Biochemist: The target is the probable small subunit of acetolactate synthase, and the binder is a 90-residue minibinder.

Target sequence: MKHTIAVLVENKPGVLARVAGLFRRRGFNIESLTVGTTERDDLSRMTIVVEGDDKVVEQVIKQLNKLIETIKVSEITESSVERELCLIRVHAPPEKRGEIVELTNIFRARIVDVSRDSFIIEVTGDEDKVSAFIDLMRQYGIKELARTGKVAMVRGNKK

Starting binder: GLKEAKQFKRTLLKFFRSLLRFLKRVADGHDSGMTPEESTESFKLAQKLILKRKKAHPKYSKLYSKAYRKVSKLYKKFIAVAKAKKAAAQ

Modelled complex:
Amino acid sequence: MKHTIAVLVENKPGVLARVAGLFRRRGFNIESLTVGTTERDDLSRMTIVVEGDDKVVEQVIKQLNKLIETIKVSEITESSVERELCLIRVHAPPEKRGEIVELTNIFRARIVDVSRDSFIIEVTGDEDKVSAFIDLMRQYGIKELARTGKVAMVRGNKK
Amino acid sequence: GLKEAKQFKRTLLKFFRSLLRFLKRVADGHDSGMTPEESTESFKLAQKLILKRKKAHPKYSKLYSKAYRKVSKLYKKFIAVAKAKKAAAQ
Repeated sequence: MKHTIAVLVENKPGVLARVAGLFRRRGFNIESLTVGTTERDDLSRMTIVVEGDDKVVEQVIKQLNKLIETIKVSEITESSVERELCLIRVHAPPEKRGEIVELTNIFRARIVDVSRDSFIIEVTGDEDKVSAFIDLMRQYGIKELARTGKVAMVRGNKK
Repeated sequence: GLKEAKQFKRTLLKFFRSLLRFLKRVADGHDSGMTPEESTESFKLAQKLILKRKKAHPKYSKLYSKAYRKVSKLYKKFIAVAKAKKAAAQ
């Protein structure tokens, strides 16, 4: 079972390495980890996807809370907005460009670079949307692929 | 030849599977990151694309027609869900 954990940490040297080291020493299975700064320069936020049961998740949260740099740890698997950004360079000879543009538009993706024989296409969404788009692009030839991994945030309450 | 025709059909079926996987999630109300208007446009563009490619590949007309019917069914589901949400909000 996959669990999504949000971690707010101080933005200090070595904090990412300490988080990764904690997972390594305890044998937790990280499916993905993303990190970025927040609206405060001194704080970073991580989205960590772990594989395991509820007891594994409890231990992950417990161990993350032991780090001195940790401000807040939240399990947010349920009711979250989840996004991944993907950049994909596809082979786009002139005779195929129309097809690629049509598929790009269907997925509401964006062509962000045009070269003589390729496009770079930006697609955002959950894992299933991104994967479906990648699968469609395979027929043209994928020259290069870069995925960020999941970023997630708990949805607002309904009244 | 026969080998090329078999490869084209296999590629076409993979294409439909990936496209329908995406559109089914949109119709089922999964968060696609799109507004209702953008989602509507995606369904219309998919229908237009299938009809265009059907004309270009008459040998596979039945496969394209099947895909078109599946997209159209999902689009009707999407519209019904969107209409129910609008009525509930009023």

What is the site like?

Structural biologist: Two target helices present Leu103, Ile106, Phe107 and Leu136, surrounded by charged side chains. The binder meets them with its first two helices and the connecting loop. All structures and outcomes here are computed predictions, not assay measurements.

Biochemist: What happens if the binder's first helix takes Arg21 to Glu, Phe22 to Ile and Arg25 to Gln?

Structural biologist: Predicted affinity is far lower, and no reliable complex emerges. The arginines formed salt bridges with target Asp135, Asp126 and Asp128, while Phe22 lay against target Ile106, Phe107 and Lys129. Losing both positive charges and the ring together probably costs too much.

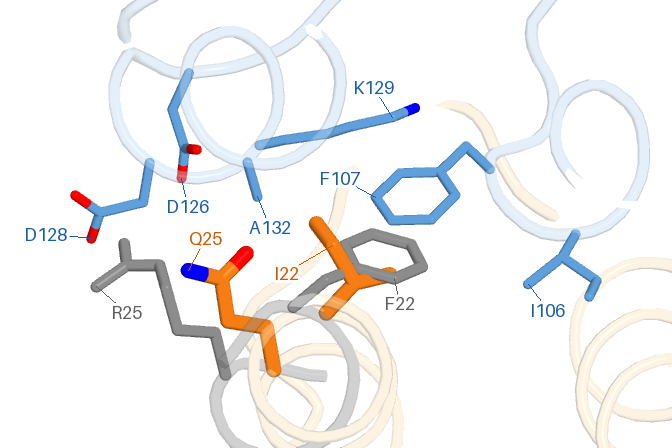
Phe22 to Ile and Arg25 to Gln near target Ile106, Phe107, Asp126 and Asp128, with old side chains gray, new ones orange and target residues blue. Here and below, any dashes link polar atoms that lie close in one sampled model; the text goes by what most predictions agree on, which may be fewer bonds.

Biochemist: And Ser32 to Val, in the loop?

Structural biologist: That variant is more likely to bind, by the model, and becomes the running best. Serine made a backbone hydrogen bond to target Lys129. Valine rests against Lys129 and Asp126, bonding backbone to backbone with the latter. Binder Met34 also reaches Lys129, so closer packing may outweigh the loss of binder Glu38's salt bridge to target Arg108.

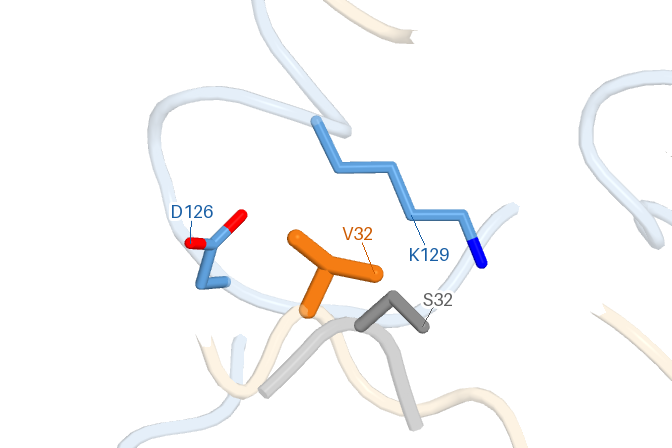
Ser32 to Val, with target Asp126 and Lys129.

Biochemist: What about Arg21 to Asp, Val32 to Gln and Lys52 to Arg?

Structural biologist: Predicted affinity is lower. Asp21 loses the bridge to target Asp135, Gln32 gives up valine's packing, and binder Arg25 loses both salt bridges. Arg52, in the second helix, still pairs with target Glu102, making it the least likely cause.

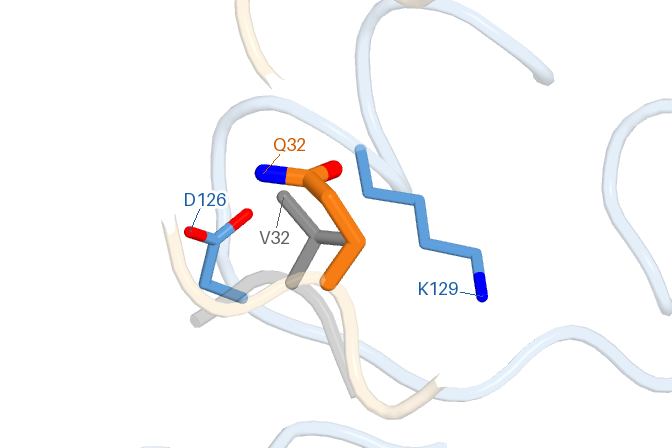
Val32 to Gln, with target Asp126 and Lys129.

Biochemist: Glu38 to Lys alone, in the second helix?

Structural biologist: The change is predicted to be harmful. Either side chain lies against target Arg108, but lysine puts two positive charges together, which is presumably unfavorable.

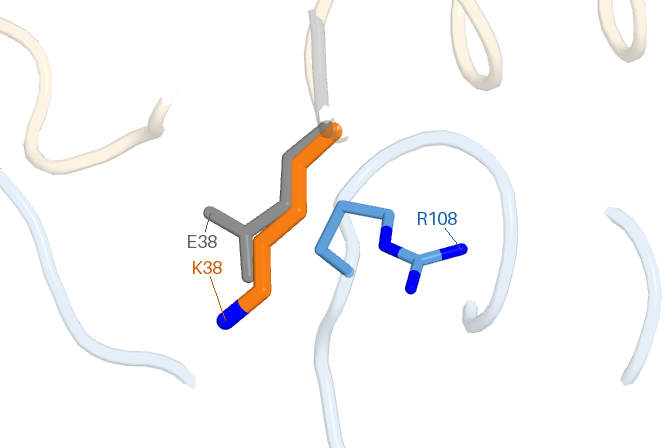
Glu38 to Lys, with target Arg108.

Biochemist: Suppose we combine Arg25 to His, Arg53 to Gln and Tyr75 to Phe.

Structural biologist: Predicted affinity is higher, making this the running best. His25 replaces two salt bridges with a hydrogen bond to target Asp126, packing against it and Asp128. Gln53, in the second helix, trades a bridge to target Glu102 for a hydrogen bond to Glu99. Position 75, in the third helix, stays off the target. Binder Glu38 regains its bridge, while Val32 lets go of target Asp126. Neutral polar groups may suit these acidic edges, but no single change can claim the gain.

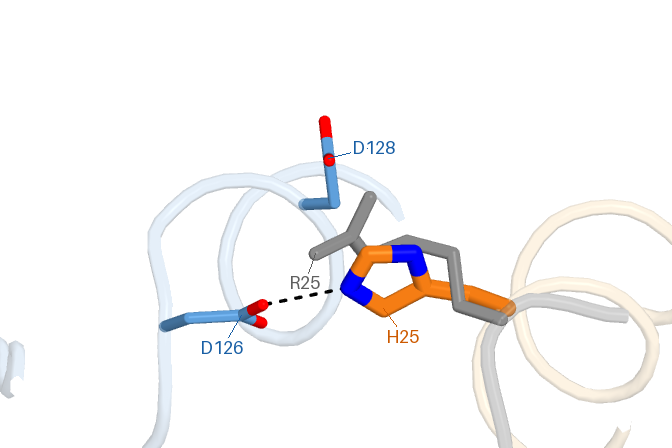
Arg25 to His, with target Asp126 and Asp128.

Biochemist: How do His25 to Arg, Val32 to Ser and Met34 to Glu fare?

Structural biologist: By the model, the variant is much less likely to bind. Arg25 bridges to target Asp126, and Glu34 to target Arg108 and Lys129. However, Ser32 lacks valine's packing on Lys129, and binder Asp31 loses its bridge to target Arg83. Extra charge pairs apparently cannot make up for a disturbed loop.

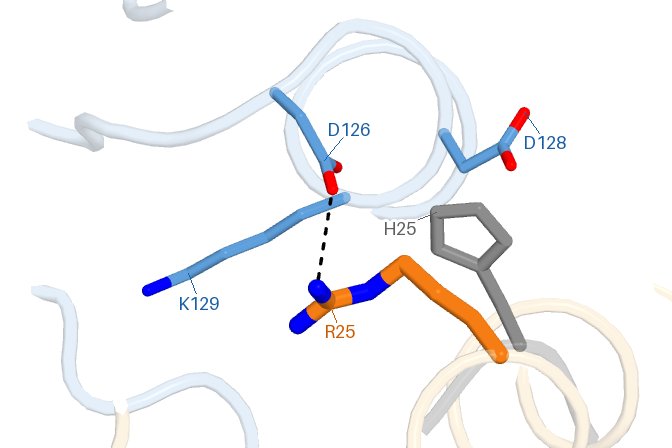
His25 to Arg, with target Asp126, Asp128 and Lys129.

Biochemist: And His25 to Arg and Val32 to Ser with Gln53 to Arg?

Structural biologist: Predicted affinity is far lower. The arginines bridge to target Asp126, Asp128 and Glu99, but valine's packing is gone. This is the starting binder plus Phe75, which suggests the earlier gains come chiefly from the interface changes.

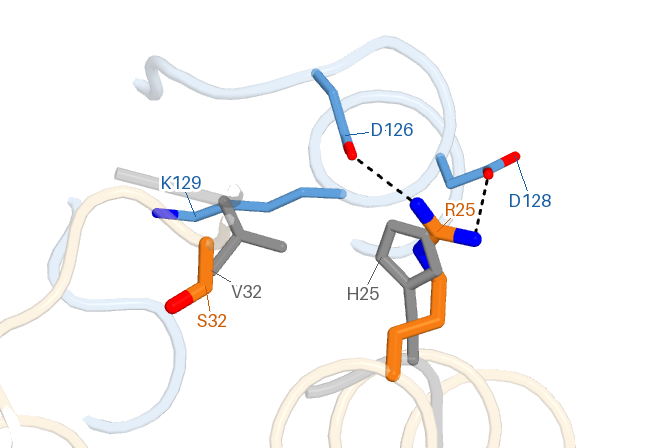
His25 to Arg and Val32 to Ser, with target Asp126, Asp128 and Lys129.

Biochemist: Lys77 to Arg, in the third helix?

Structural biologist: It is predicted to be harmless, with no gain to keep. Neither side chain engages the target, and binder Leu45 slips off target Ile106 at no apparent cost.

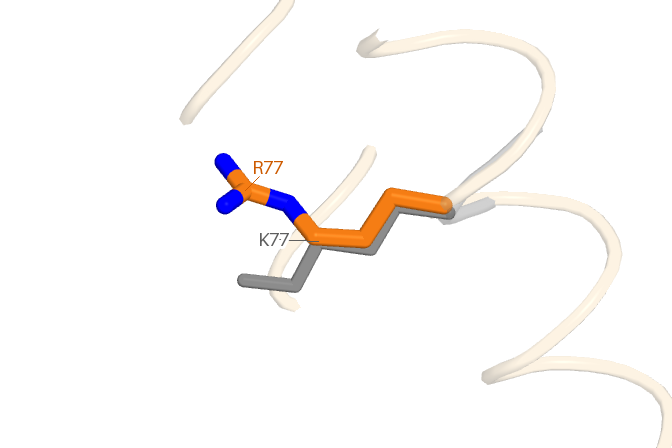
Lys77 to Arg, with no target residue close enough to draw.

Biochemist: What of Arg21 to Asn, Leu45 to Thr and Ala46 to Leu?

Structural biologist: Together they are predicted to be very harmful. Asn21 loses target Ala132 and Asp135. In the second helix, Thr45 keeps target Ile106 but loses Asn105, while Leu46 packs against Ile106, which alanine only grazed. Binder Phe22 leaves Ile106 and His25 leaves target Asp126, so the extra bulk may shift the binder.

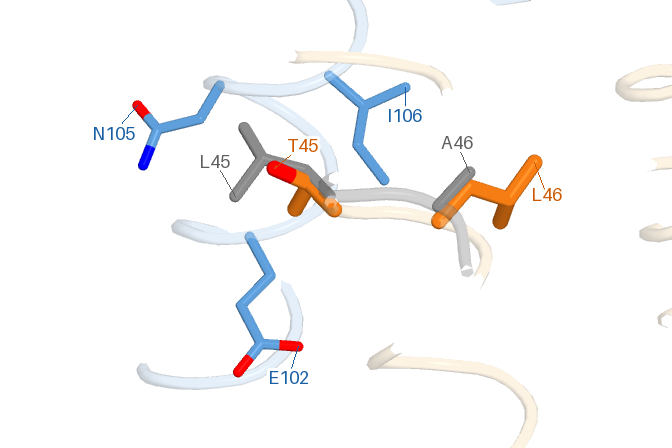
Leu45 to Thr and Ala46 to Leu, with target Glu102, Asn105 and Ile106.

Biochemist: Met34 to Ile, Lys52 to Val and Gln53 to Arg?

Structural biologist: Predicted affinity drops sharply. Ile34 still touches target Arg108, but Val52 cannot replace lysine's bridge to target Glu102, and binder Leu49 loses target Ile106. Arg53 bridges to both Glu99 and Glu102 on the target, which seems insufficient compensation.

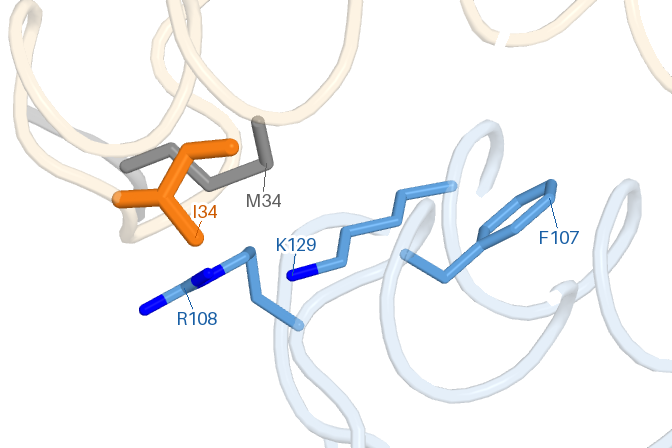
Met34 to Ile, with target Phe107, Arg108 and Lys129.

Biochemist: How about Arg21 to Val, Glu41 to Arg and Ala46 to Gly?

Structural biologist: This variant is far less likely to bind, by the model, and has no dependable placement. Valine cannot bridge to target Asp135, Arg41 brings positive charge near target Arg108, and glycine may loosen the second helix. Any of these could contribute.

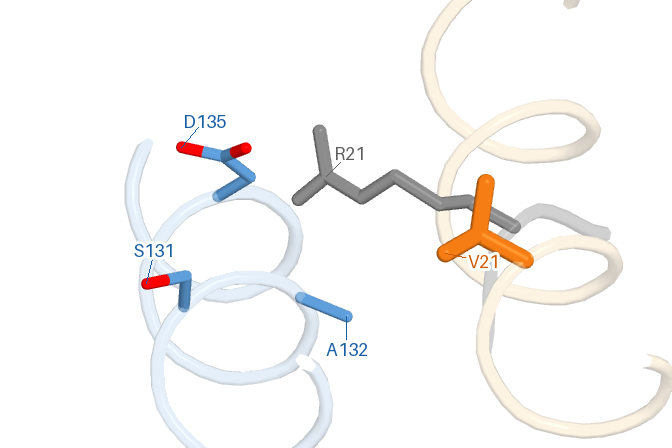
Arg21 to Val, with target Ser131, Ala132 and Asp135.

Biochemist: Ser72 to Ala, in the third helix?

Structural biologist: Predicted affinity is essentially unchanged, so serine stays. Neither residue makes lasting contact with the target.

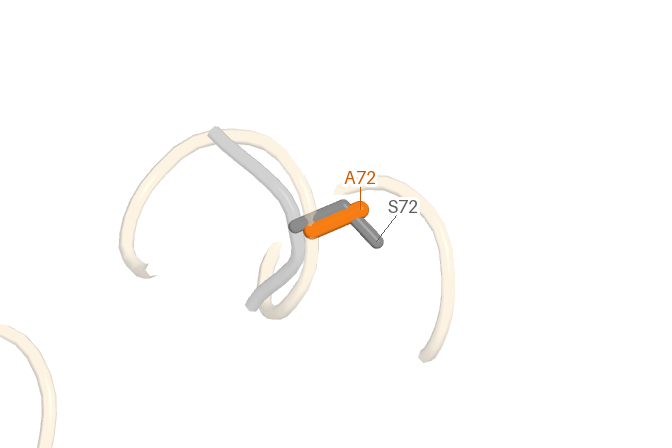
Ser72 to Ala, with no target residue close enough to draw.

Biochemist: What do Phe22 to Tyr, Met34 to Lys and Ala46 to Leu do?

Structural biologist: They are predicted to be severely harmful, leaving the complex uncertain. Tyrosine adds a hydroxyl where phenylalanine met target Ile106 and Phe107, lysine puts positive charge by target Arg108, and leucine may crowd Ile106. Their separate effects remain unknown.

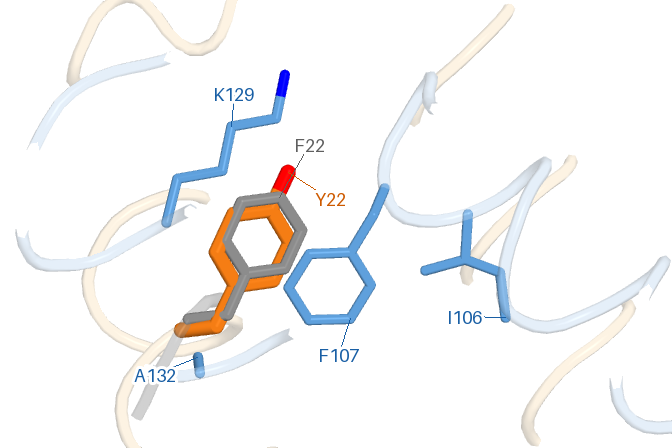
Phe22 to Tyr, with target Ile106, Phe107, Lys129 and Ala132.

Biochemist: And His25 to Phe, Asp31 to Asn and Leu49 to Lys?

Structural biologist: Predicted affinity is much lower, with no trustworthy docking arrangement. Phenylalanine cannot make histidine's hydrogen bond to target Asp126, and asparagine lacks the charge that paired with target Arg83 and Arg155. Lysine also puts a charge where leucine covered target Glu102 and Ile106, plausibly spoiling that packing.

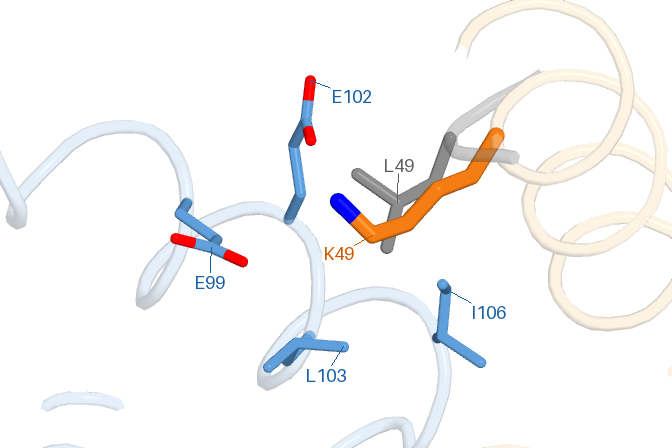
Leu49 to Lys, with target Glu99, Glu102, Leu103 and Ile106.

Biochemist: What about Lys6 to Arg, Ser18 to Ile and Lys55 to Ala?

Structural biologist: The model makes this variant more likely to bind, and it becomes the running best. In the first helix, Ser18 touched only target Leu136, whereas Ile18 also covers Ala132 and Asp135. Binder Val32 regains target Asp126, though His25 packs less there and Phe22 loses target Ile106. Positions 6 and 55 stay off the target, so isoleucine's larger nonpolar surface is the likeliest cause, though it is not tested alone.

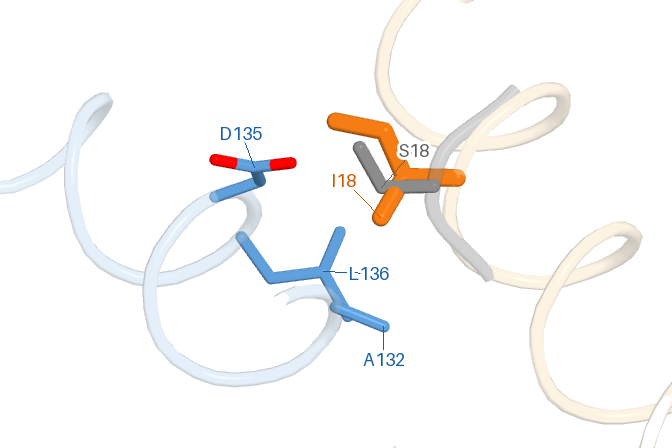
Ser18 to Ile, with target Ala132, Asp135 and Leu136.

Biochemist: Met34 to His, Glu38 to Tyr and Ala46 to Tyr?

Structural biologist: Predicted affinity falls steeply, and the binder finds no convincing position. Met34 and Glu38 lay against target Arg108, with Met34 also on Lys129, while Ala46 skimmed target Ile106. Three rings may fit this surface poorly.

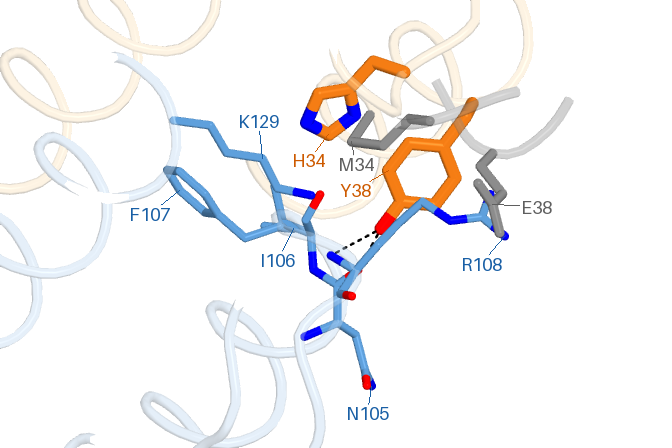
Glu38 to Tyr and Met34 to His, with target Ile106, Arg108 and Lys129.

Biochemist: Ser65 to Asp?

Structural biologist: The change is predicted to be harmless and is not kept. This third-helix position has no stable target contact with either residue.

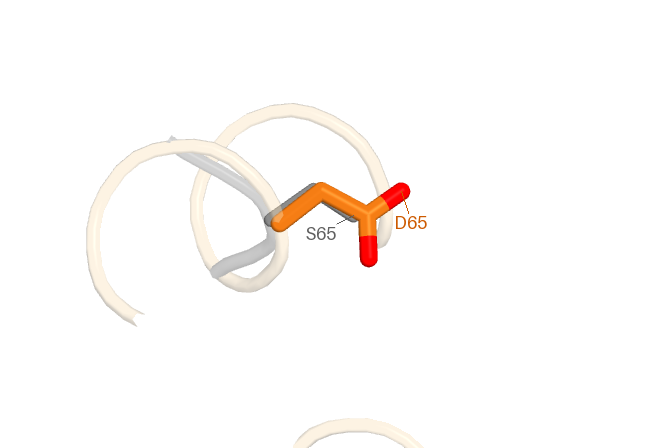
Ser65 to Asp, with no target residue close enough to draw.

Biochemist: Which design is best overall?

Structural biologist: The one carrying Arg6, Ile18, His25, Val32, Gln53, Ala55 and Phe75. Its predicted affinity is far higher than the starting binder's, and its interface is modelled with confidence.

Final binder: GLKEARQFKRTLLKFFRILLRFLKHVADGHDVGMTPEESTESFKLAQKLILKQKAAHPKYSKLYSKAYRKVSKLFKKFIAVAKAKKAAAQ

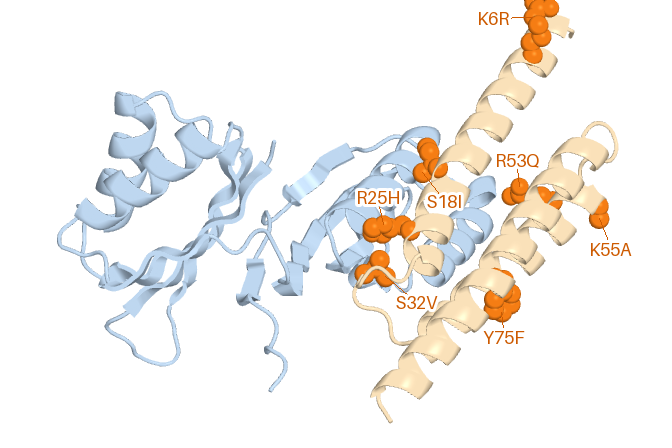
The final complex, with the target pale blue, the binder pale orange and side chains that differ from the start as orange spheres.

Biochemist: So what does this target want from a binder?

Structural biologist: The predictions favor a nonpolar center: binder Phe15 and Ile18 on target Leu136, Phe22 on Phe107, and Leu45 and Leu49 on Ile106. In the binder's loop, they favor Val32 and Met34 packing against target Lys129.

Around that center, the favored design pairs binder Arg21 with target Asp135, Asp31 with Arg83 and Arg155, and Lys52 with Glu102. Neutral hydrogen bonds join binder His25 to target Asp126, Ser42 to the Ile106 backbone, and Gln53 to Glu99.

The predictions argue against positive charge at binder position 38, beside target Arg108, and against counting on extra salt bridges to replace packing. Every variant replacing binder Arg21, Phe22, Met34 or Ala46 also has lower predicted affinity, though always alongside other changes, so the cautious choice is to keep them.